User: The target is a bacterial transglycosylase SLT domain-containing protein: MNVWLAIWRILDFASFVEIPQEQVQIAESVCSYEWEDSDCVEALGIVWCESLGNPRVYNGVDHGHFQVNEFYWANVFGKKTWAKRYDISTNTAMAHHIYNTKGAWRLWTCGRK

The starting antibody Fv, numbered sequentially along each chain, is: VH: QVQLQESGPGLVKPSETLSLTCTVSGFSVSGNALHWVRQAPGKGLEWLGVILPADITKYNTPFTSRLTISVDTSKNQFSLKLSSVTAADTAVYYCARPKKGGFWHWGQGTLVTVSS VL: EIVLTQSPDFQSVTPKEKVTITCRASQSVESTLHWYQQKPDQSPKLLIKHASQSLSGIPSRFSGSGSGTDFTLTINSLEAEDAATYYCQQTDELPVTFGQGTKLEIK

Advisor: All the structures and binding effects discussed here come from computation, not from measurement.

User: Heavy-chain Ala54, in CDR-H2, grazes target Ser89, Thr90 and Ala93. Indicate whether Ala54 to Asn raises, lowers or preserves predicted binding.

Advisor: It lowers it sharply, so the starting design remains the incumbent. The mutant cannot be placed reliably, but a larger, polar side chain may fit poorly so close to the target helix.

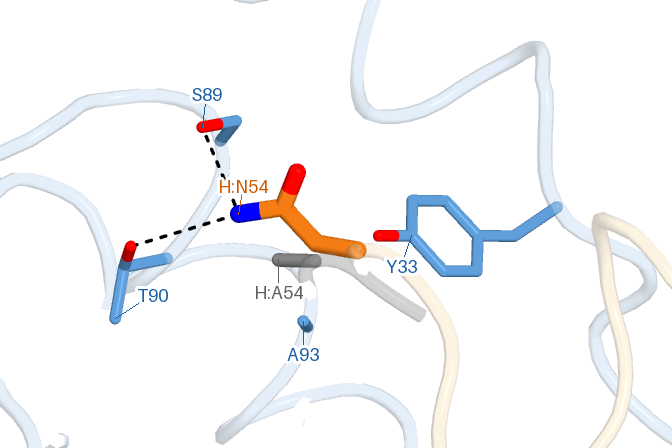
Heavy-chain Ala54 to Asn, with the old side chain gray, the new one orange, and target Tyr33, Ser89, Thr90 and Ala93 blue. Dashes in these pictures mark polar contacts in a single prediction; a bond that most other predictions lack is treated as absent in the text.

User: Heavy-chain Lys99, in CDR-H3, rests against target Glu36. True or false: Lys99 to Ile is predicted to outperform the incumbent.

Advisor: False, it is expected to underperform. Its binding geometry is uncertain, though in this setting a branched hydrocarbon may be a poorer neighbor for glutamate than flexible lysine.

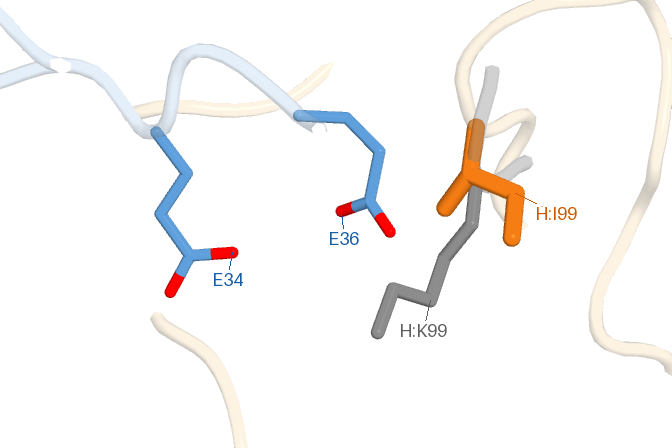
Heavy-chain Lys99 to Ile, near target Glu34 and Glu36.

User: Heavy-chain Lys100 forms a salt bridge with target Asp37, touches Glu36 and Gly103, and makes a backbone hydrogen bond to Glu36. Does Lys100 to Arg, together with heavy-chain Lys99 to Phe, bind more tightly in the predictions?

Advisor: No, far less tightly, and no dependable structure emerges. The pair may disturb the loop's fit against the target's acidic residues, but neither replacement can be blamed alone.

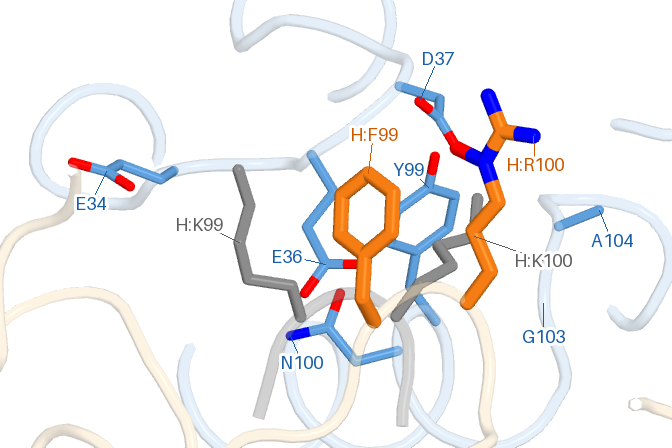
Heavy-chain Lys99 to Phe and Lys100 to Arg, with target residues including Glu34, Glu36, Asp37 and Gly103.

User: Is there any binding benefit from heavy-chain Lys99 to Tyr, at the contact with target Glu36?

Advisor: None. On this incumbent it is a predicted liability. Where the ring would sit is unresolved, so the contacts offer no explanation.

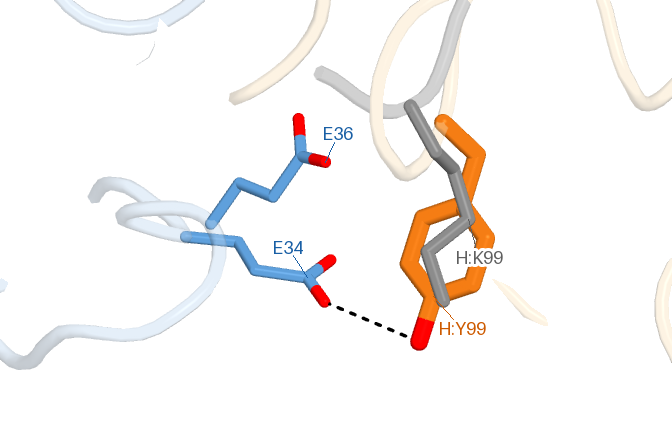
Heavy-chain Lys99 to Tyr, beside target Glu34 and Glu36.

User: Light-chain Asp92, in CDR-L3, holds target Lys102 through a salt bridge and a backbone hydrogen bond. Does the Asp92 to Ser mutant retain less affinity than the incumbent?

Advisor: Yes, it is predicted to retain less. Its contacts are uncertain, but neutral serine cannot form that salt bridge, which probably accounts for the loss.

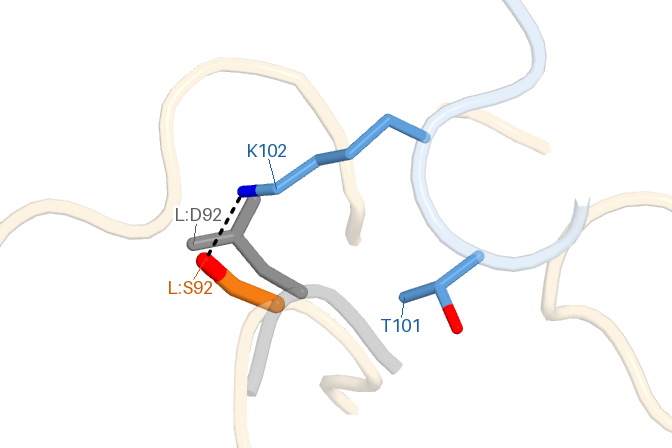
Light-chain Asp92 to Ser, near target Thr101 and Lys102.

User: Heavy-chain Lys99 to Arg with light-chain Asp92 to Tyr changes the partners of target Glu36 and Lys102. Does this weaken or strengthen the association?

Advisor: It greatly weakens the computed association, leaving no trustworthy arrangement. Arginine keeps its position's charge while tyrosine does not, so I suspect the light-chain replacement, though this mutant cannot separate them.

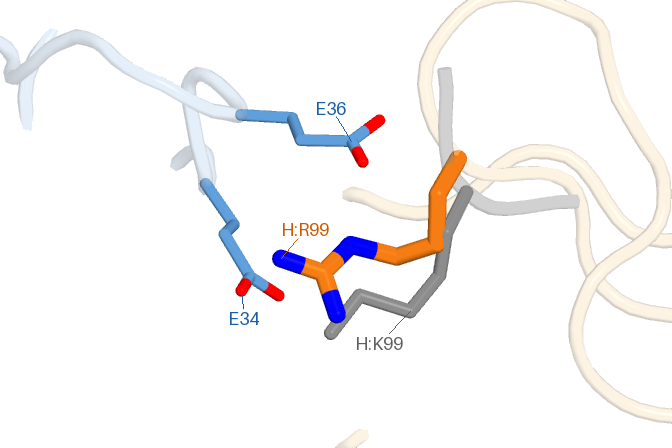
Heavy-chain Lys99 to Arg, with target Glu34 and Glu36.

User: Indicate whether heavy-chain Lys99 to His, next to target Glu36, raises, lowers or preserves binding.

Advisor: It lowers predicted binding, and the complex is poorly defined. Histidine is shorter than lysine and may not reproduce its contact with Glu36 here.

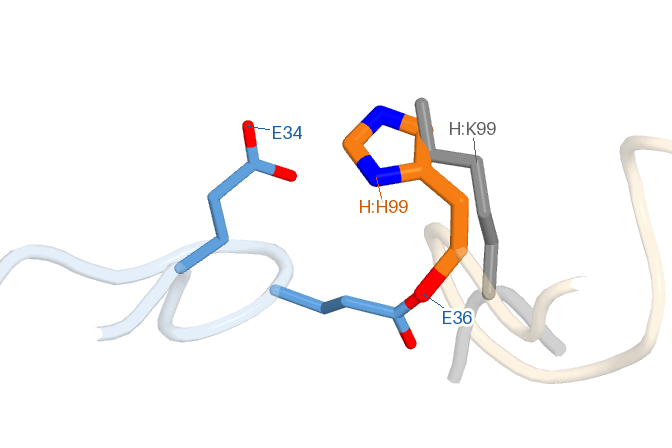
Heavy-chain Lys99 to His, alongside target Glu34 and Glu36.

User: Heavy-chain Ile56, in CDR-H2, lies against target Thr81 and Ala93. True or false: Ile56 to Val would outperform the incumbent.

Advisor: False, it is predicted to underperform. There is no reliable structure to inspect, but valine is one carbon smaller and may fall short of the helical surface that isoleucine reaches.

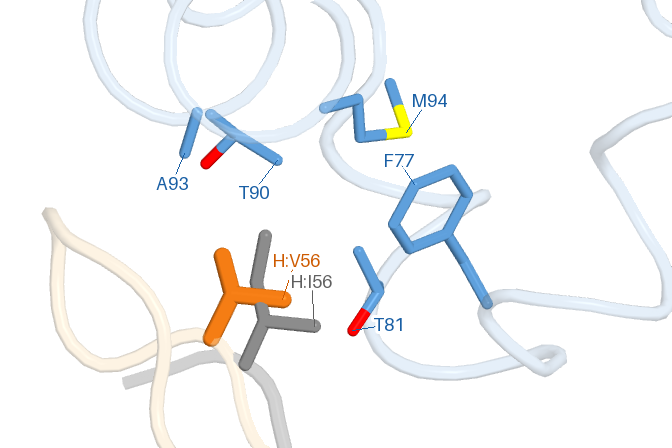
Heavy-chain Ile56 to Val, among target Phe77, Thr81, Thr90, Ala93 and Met94.

User: In the same loop, heavy-chain Leu52 leans on target His97. Does the Leu52 to Gly mutant bind more tightly than the incumbent?

Advisor: No, it is modelled to bind far less tightly, with no settled orientation. Glycine removes the nonpolar side chain that covers the histidine, and may also loosen the loop.

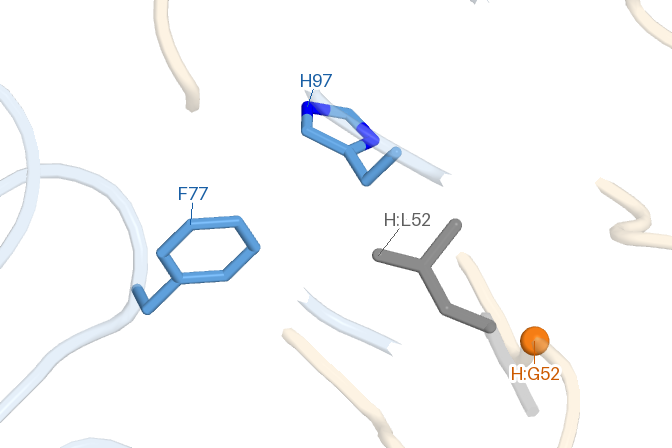
Heavy-chain Leu52 to Gly, near target Phe77 and His97.

User: Light-chain Thr91 just brushes target Thr101, as heavy-chain Ala54 does target Ser89, Thr90 and Ala93. Is there any benefit from combining Thr91 to Leu with Ala54 to Phe?

Advisor: None. The pair is a severe predicted liability, and its contacts cannot be assigned. Crowding at heavy-chain position 54 would fit the asparagine result, but the leucine may also contribute.

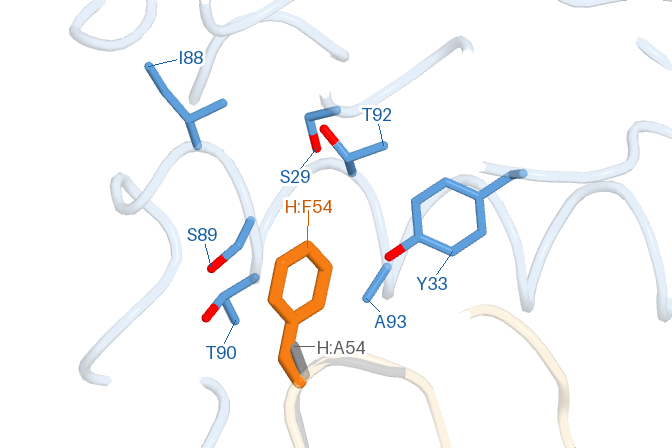
Heavy-chain Ala54 to Phe, overlaid on the incumbent's pose, with target residues including Tyr33, Ser89, Thr90 and Ala93.

User: Light-chain Asp92 to Tyr alone replaces the acid paired with target Lys102. Does this mutant retain less affinity?

Advisor: Yes, much less in the predictions, so this replacement could by itself explain the loss in its earlier pairing. The placement is doubtful, but since serine costs less, tyrosine may add awkward bulk to the missing charge.

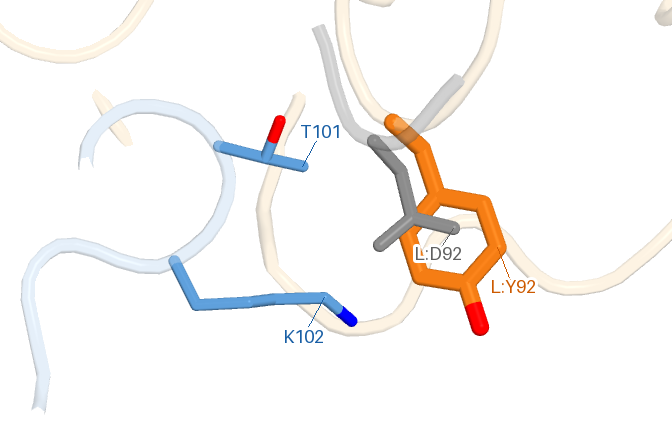
Light-chain Asp92 to Tyr, beside target Thr101 and Lys102.

User: Heavy-chain Pro53 sits against target Tyr33. Does Pro53 to Met weaken or strengthen the association?

Advisor: It is expected to weaken it greatly, and no clear binding mode appears. Proline probably both shapes CDR-H2 and offers a compact surface to the aromatic ring, roles that flexible methionine would fill poorly.

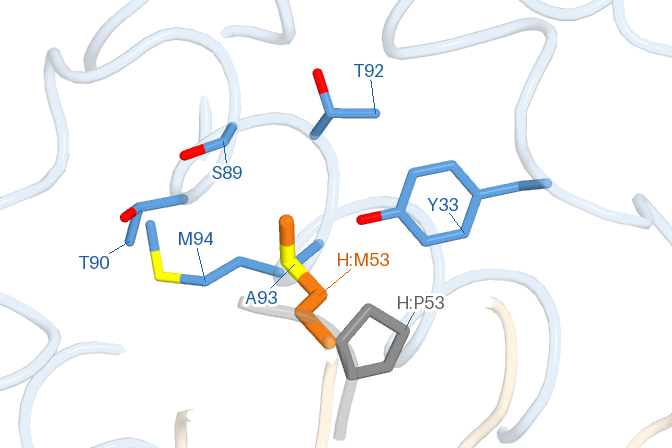
Heavy-chain Pro53 to Met, overlaid on the incumbent's pose, with target residues including Tyr33, Ser89 and Ala93.

User: Heavy-chain Ala33 in CDR-H1 and Pro98 in CDR-H3 have no lasting contact with the target. Indicate whether Ala33 to Asp plus Pro98 to Gln raises, lowers or preserves binding.

Advisor: It raises predicted binding, and this mutant becomes the incumbent. Asp33 rests on target His97 and hydrogen bonds to both it and target Asn100, while Gln98 makes a backbone hydrogen bond to Asn100.

Elsewhere, heavy-chain Ala54 settles against target Ser89, heavy-chain Ile56 reaches target Thr90, and the backbone hydrogen bond of heavy-chain Lys100 moves from target Glu36 to Asn100. Giving the helix's polar side chains partners probably helps, though the credit belongs to the pair.

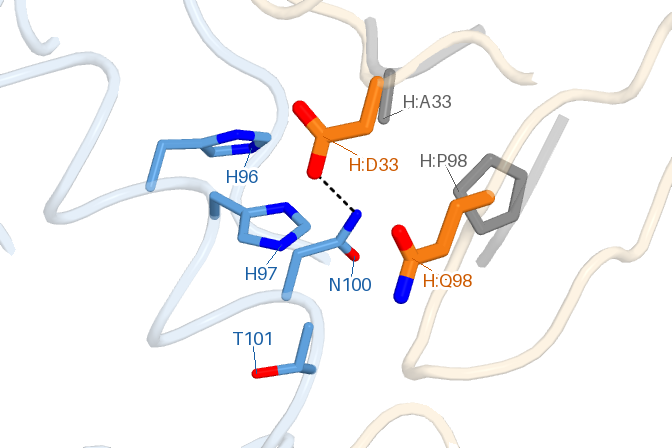
Heavy-chain Ala33 to Asp and Pro98 to Gln, with target His96, His97, Asn100 and Thr101.

User: Heavy-chain Gly101 shares a backbone-to-backbone hydrogen bond with target Asn100, and heavy-chain Asp33 now engages target His97 and Asn100. True or false: Asp33 to Asn with Gly101 to Leu would outperform the incumbent.

Advisor: False, it is predicted to fall far behind, without a credible docked structure. Asparagine may be a weaker hydrogen bond acceptor, or leucine may obstruct the close backbone approach that glycine allows. The effects cannot be separated.

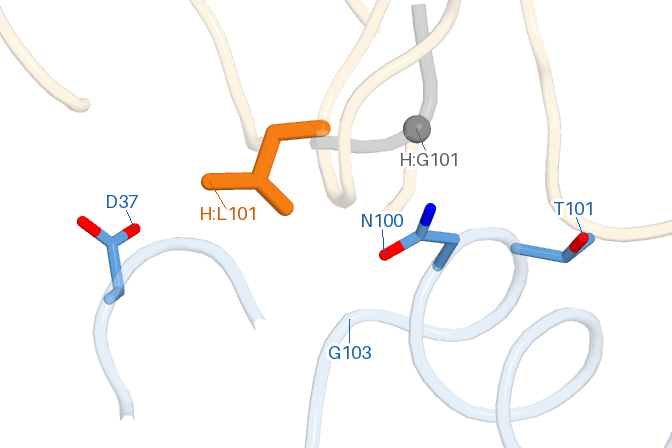
Heavy-chain Gly101 to Leu, near target Asp37, Asn100, Thr101 and Gly103.

User: In this incumbent, heavy-chain Lys99 forms a salt bridge with target Glu34 and touches Glu36. Does the Lys99 to Arg mutant bind more tightly?

Advisor: No, about as tightly by prediction, so lysine stays. Arginine keeps the salt bridge but no longer lies against Glu36, suggesting that either positive side chain serves similarly here.

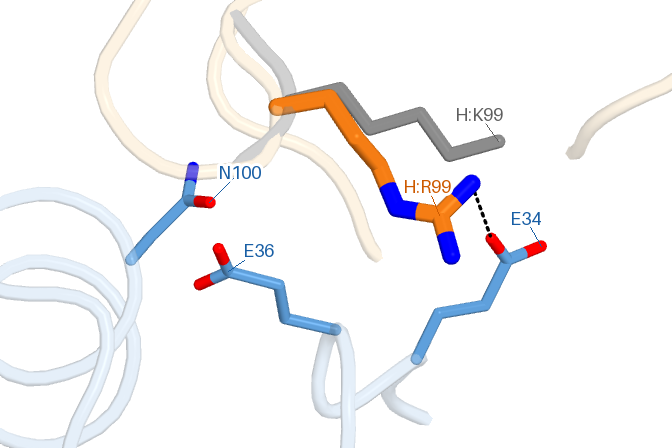
Heavy-chain Lys99 to Arg, with target Glu34, Glu36 and Asn100.

User: Heavy-chain Gln98 has a backbone hydrogen bond to target Asn100. Is there any benefit from Gln98 to Thr?

Advisor: None, it is a predicted liability. Threonine touches Asn100 without that bond, heavy-chain Asp33 loses its own bond to Asn100, and heavy-chain Lys100 regains its backbone bond to target Glu36. Branching close to the backbone may shift the loop and unsettle the polar network.

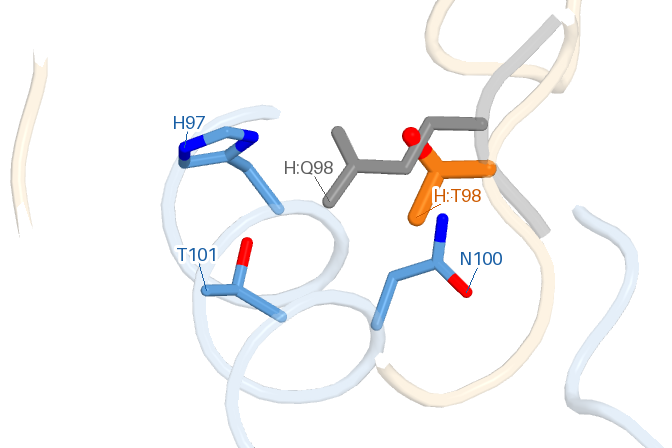
Heavy-chain Gln98 to Thr, beside target His97, Asn100 and Thr101.

User: Light-chain Thr91, in CDR-L3, only skims target Thr101. Does the Thr91 to Gln mutant retain less affinity than the incumbent?

Advisor: No, it is predicted to hold more, and it becomes the incumbent. Gln91 itself still hardly meets Thr101, but heavy-chain Gln98 now nestles against target Asn100 and hydrogen bonds to that residue's backbone and to target Thr101.

Heavy-chain Ile56 loses contact with target Thr90, and light-chain Glu30 loses a salt bridge with target Lys102. The benefit looks indirect, perhaps arising from better positioning of CDR-H3.

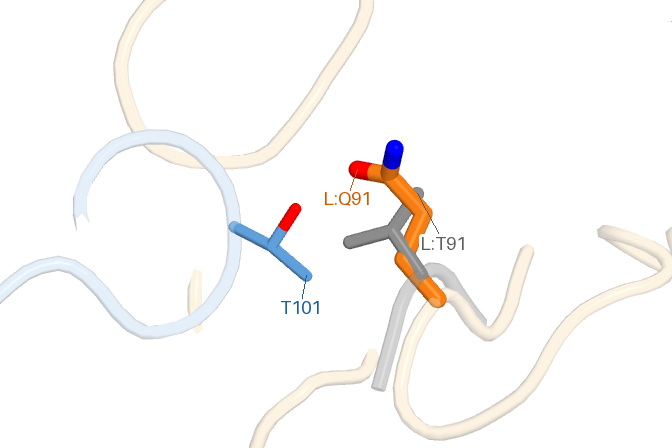
Light-chain Thr91 to Gln, near target Thr101.

User: Heavy-chain Lys99 now lies against target Glu36 and forms a salt bridge with it. On this incumbent, does Lys99 to Tyr weaken or strengthen the association?

Advisor: It strengthens the modelled association and is kept. Tyrosine rests on Glu36 without the salt bridge. Heavy-chain Gly101 gains a backbone hydrogen bond to target Asn100, while target Lys102 regains its salt bridge with light-chain Glu30 and adds a hydrogen bond with light-chain Thr32.

In exchange, heavy-chain Arg97 loses its salt bridge with target Glu34, and the backbone of target Asn100 loses bonds to heavy-chain Gln98 and Lys100. The same replacement hurts the starting design, so the ring probably depends on a loop arrangement set up by the intervening replacements.

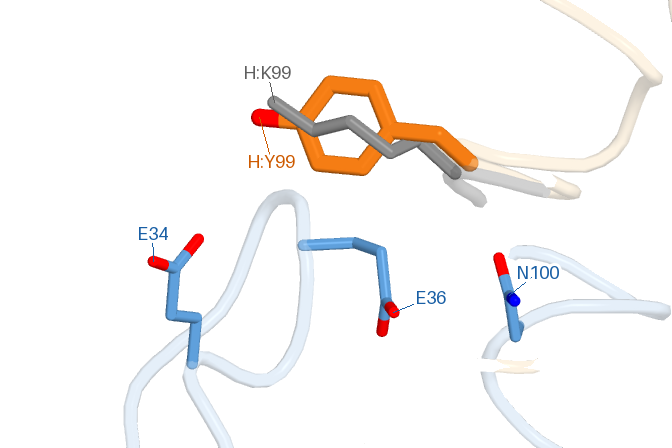
Heavy-chain Lys99 to Tyr, with target Glu34, Glu36 and Asn100.

User: Which design comes out best overall?

Advisor: The best carries heavy-chain Ala33 to Asp, Pro98 to Gln and Lys99 to Tyr, plus light-chain Thr91 to Gln. It is predicted to bind far better than the start, with a confidently modelled interface. Its sequence is: VH: QVQLQESGPGLVKPSETLSLTCTVSGFSVSGNDLHWVRQAPGKGLEWLGVILPADITKYNTPFTSRLTISVDTSKNQFSLKLSSVTAADTAVYYCARQYKGGFWHWGQGTLVTVSS VL: EIVLTQSPDFQSVTPKEKVTITCRASQSVESTLHWYQQKPDQSPKLLIKHASQSLSGIPSRFSGSGSGTDFTLTINSLEAEDAATYYCQQQDELPVTFGQGTKLEIK

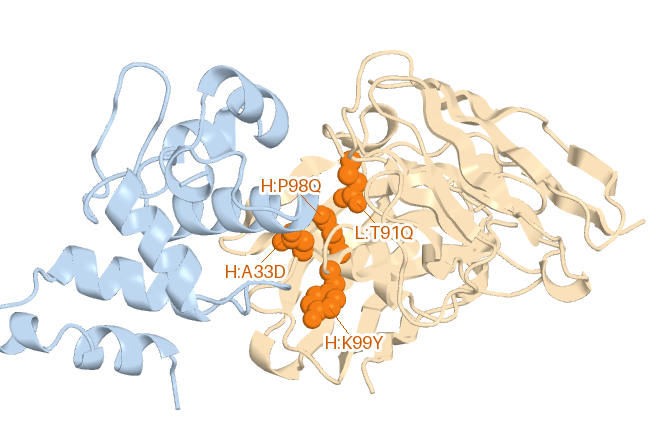
The whole final complex, with the target pale blue, the binder pale orange, and side chains that differ from the start as orange spheres.

User: What does this target want from a binder?

Advisor: The predictions favor hydrogen bonding partners for the target helix bearing His97, Asn100 and Thr101, supplied by heavy-chain Asp33, Gln98 and the backbone of Gly101. Glutamine at light-chain position 91 appears to support this network. They also favor complementary charges, with light-chain Asp92 and Glu30 at target Lys102, and heavy-chain Lys100 at target Asp37.

In CDR-H2 they favor a close nonpolar fit: heavy-chain Leu52 against target Phe77 and His97, Pro53 against target Tyr33, small Ala54 against target Ser89, and Ile56 against target Thr81.

They disfavor trimming heavy-chain Leu52 or Ile56, enlarging Ala54, exchanging Pro53 for methionine or Gln98 for threonine, and removing the charge of light-chain Asp92. At heavy-chain position 99 the preference depends on context: tyrosine against target Glu36 is favored with the other retained replacements in place, but not in the starting design.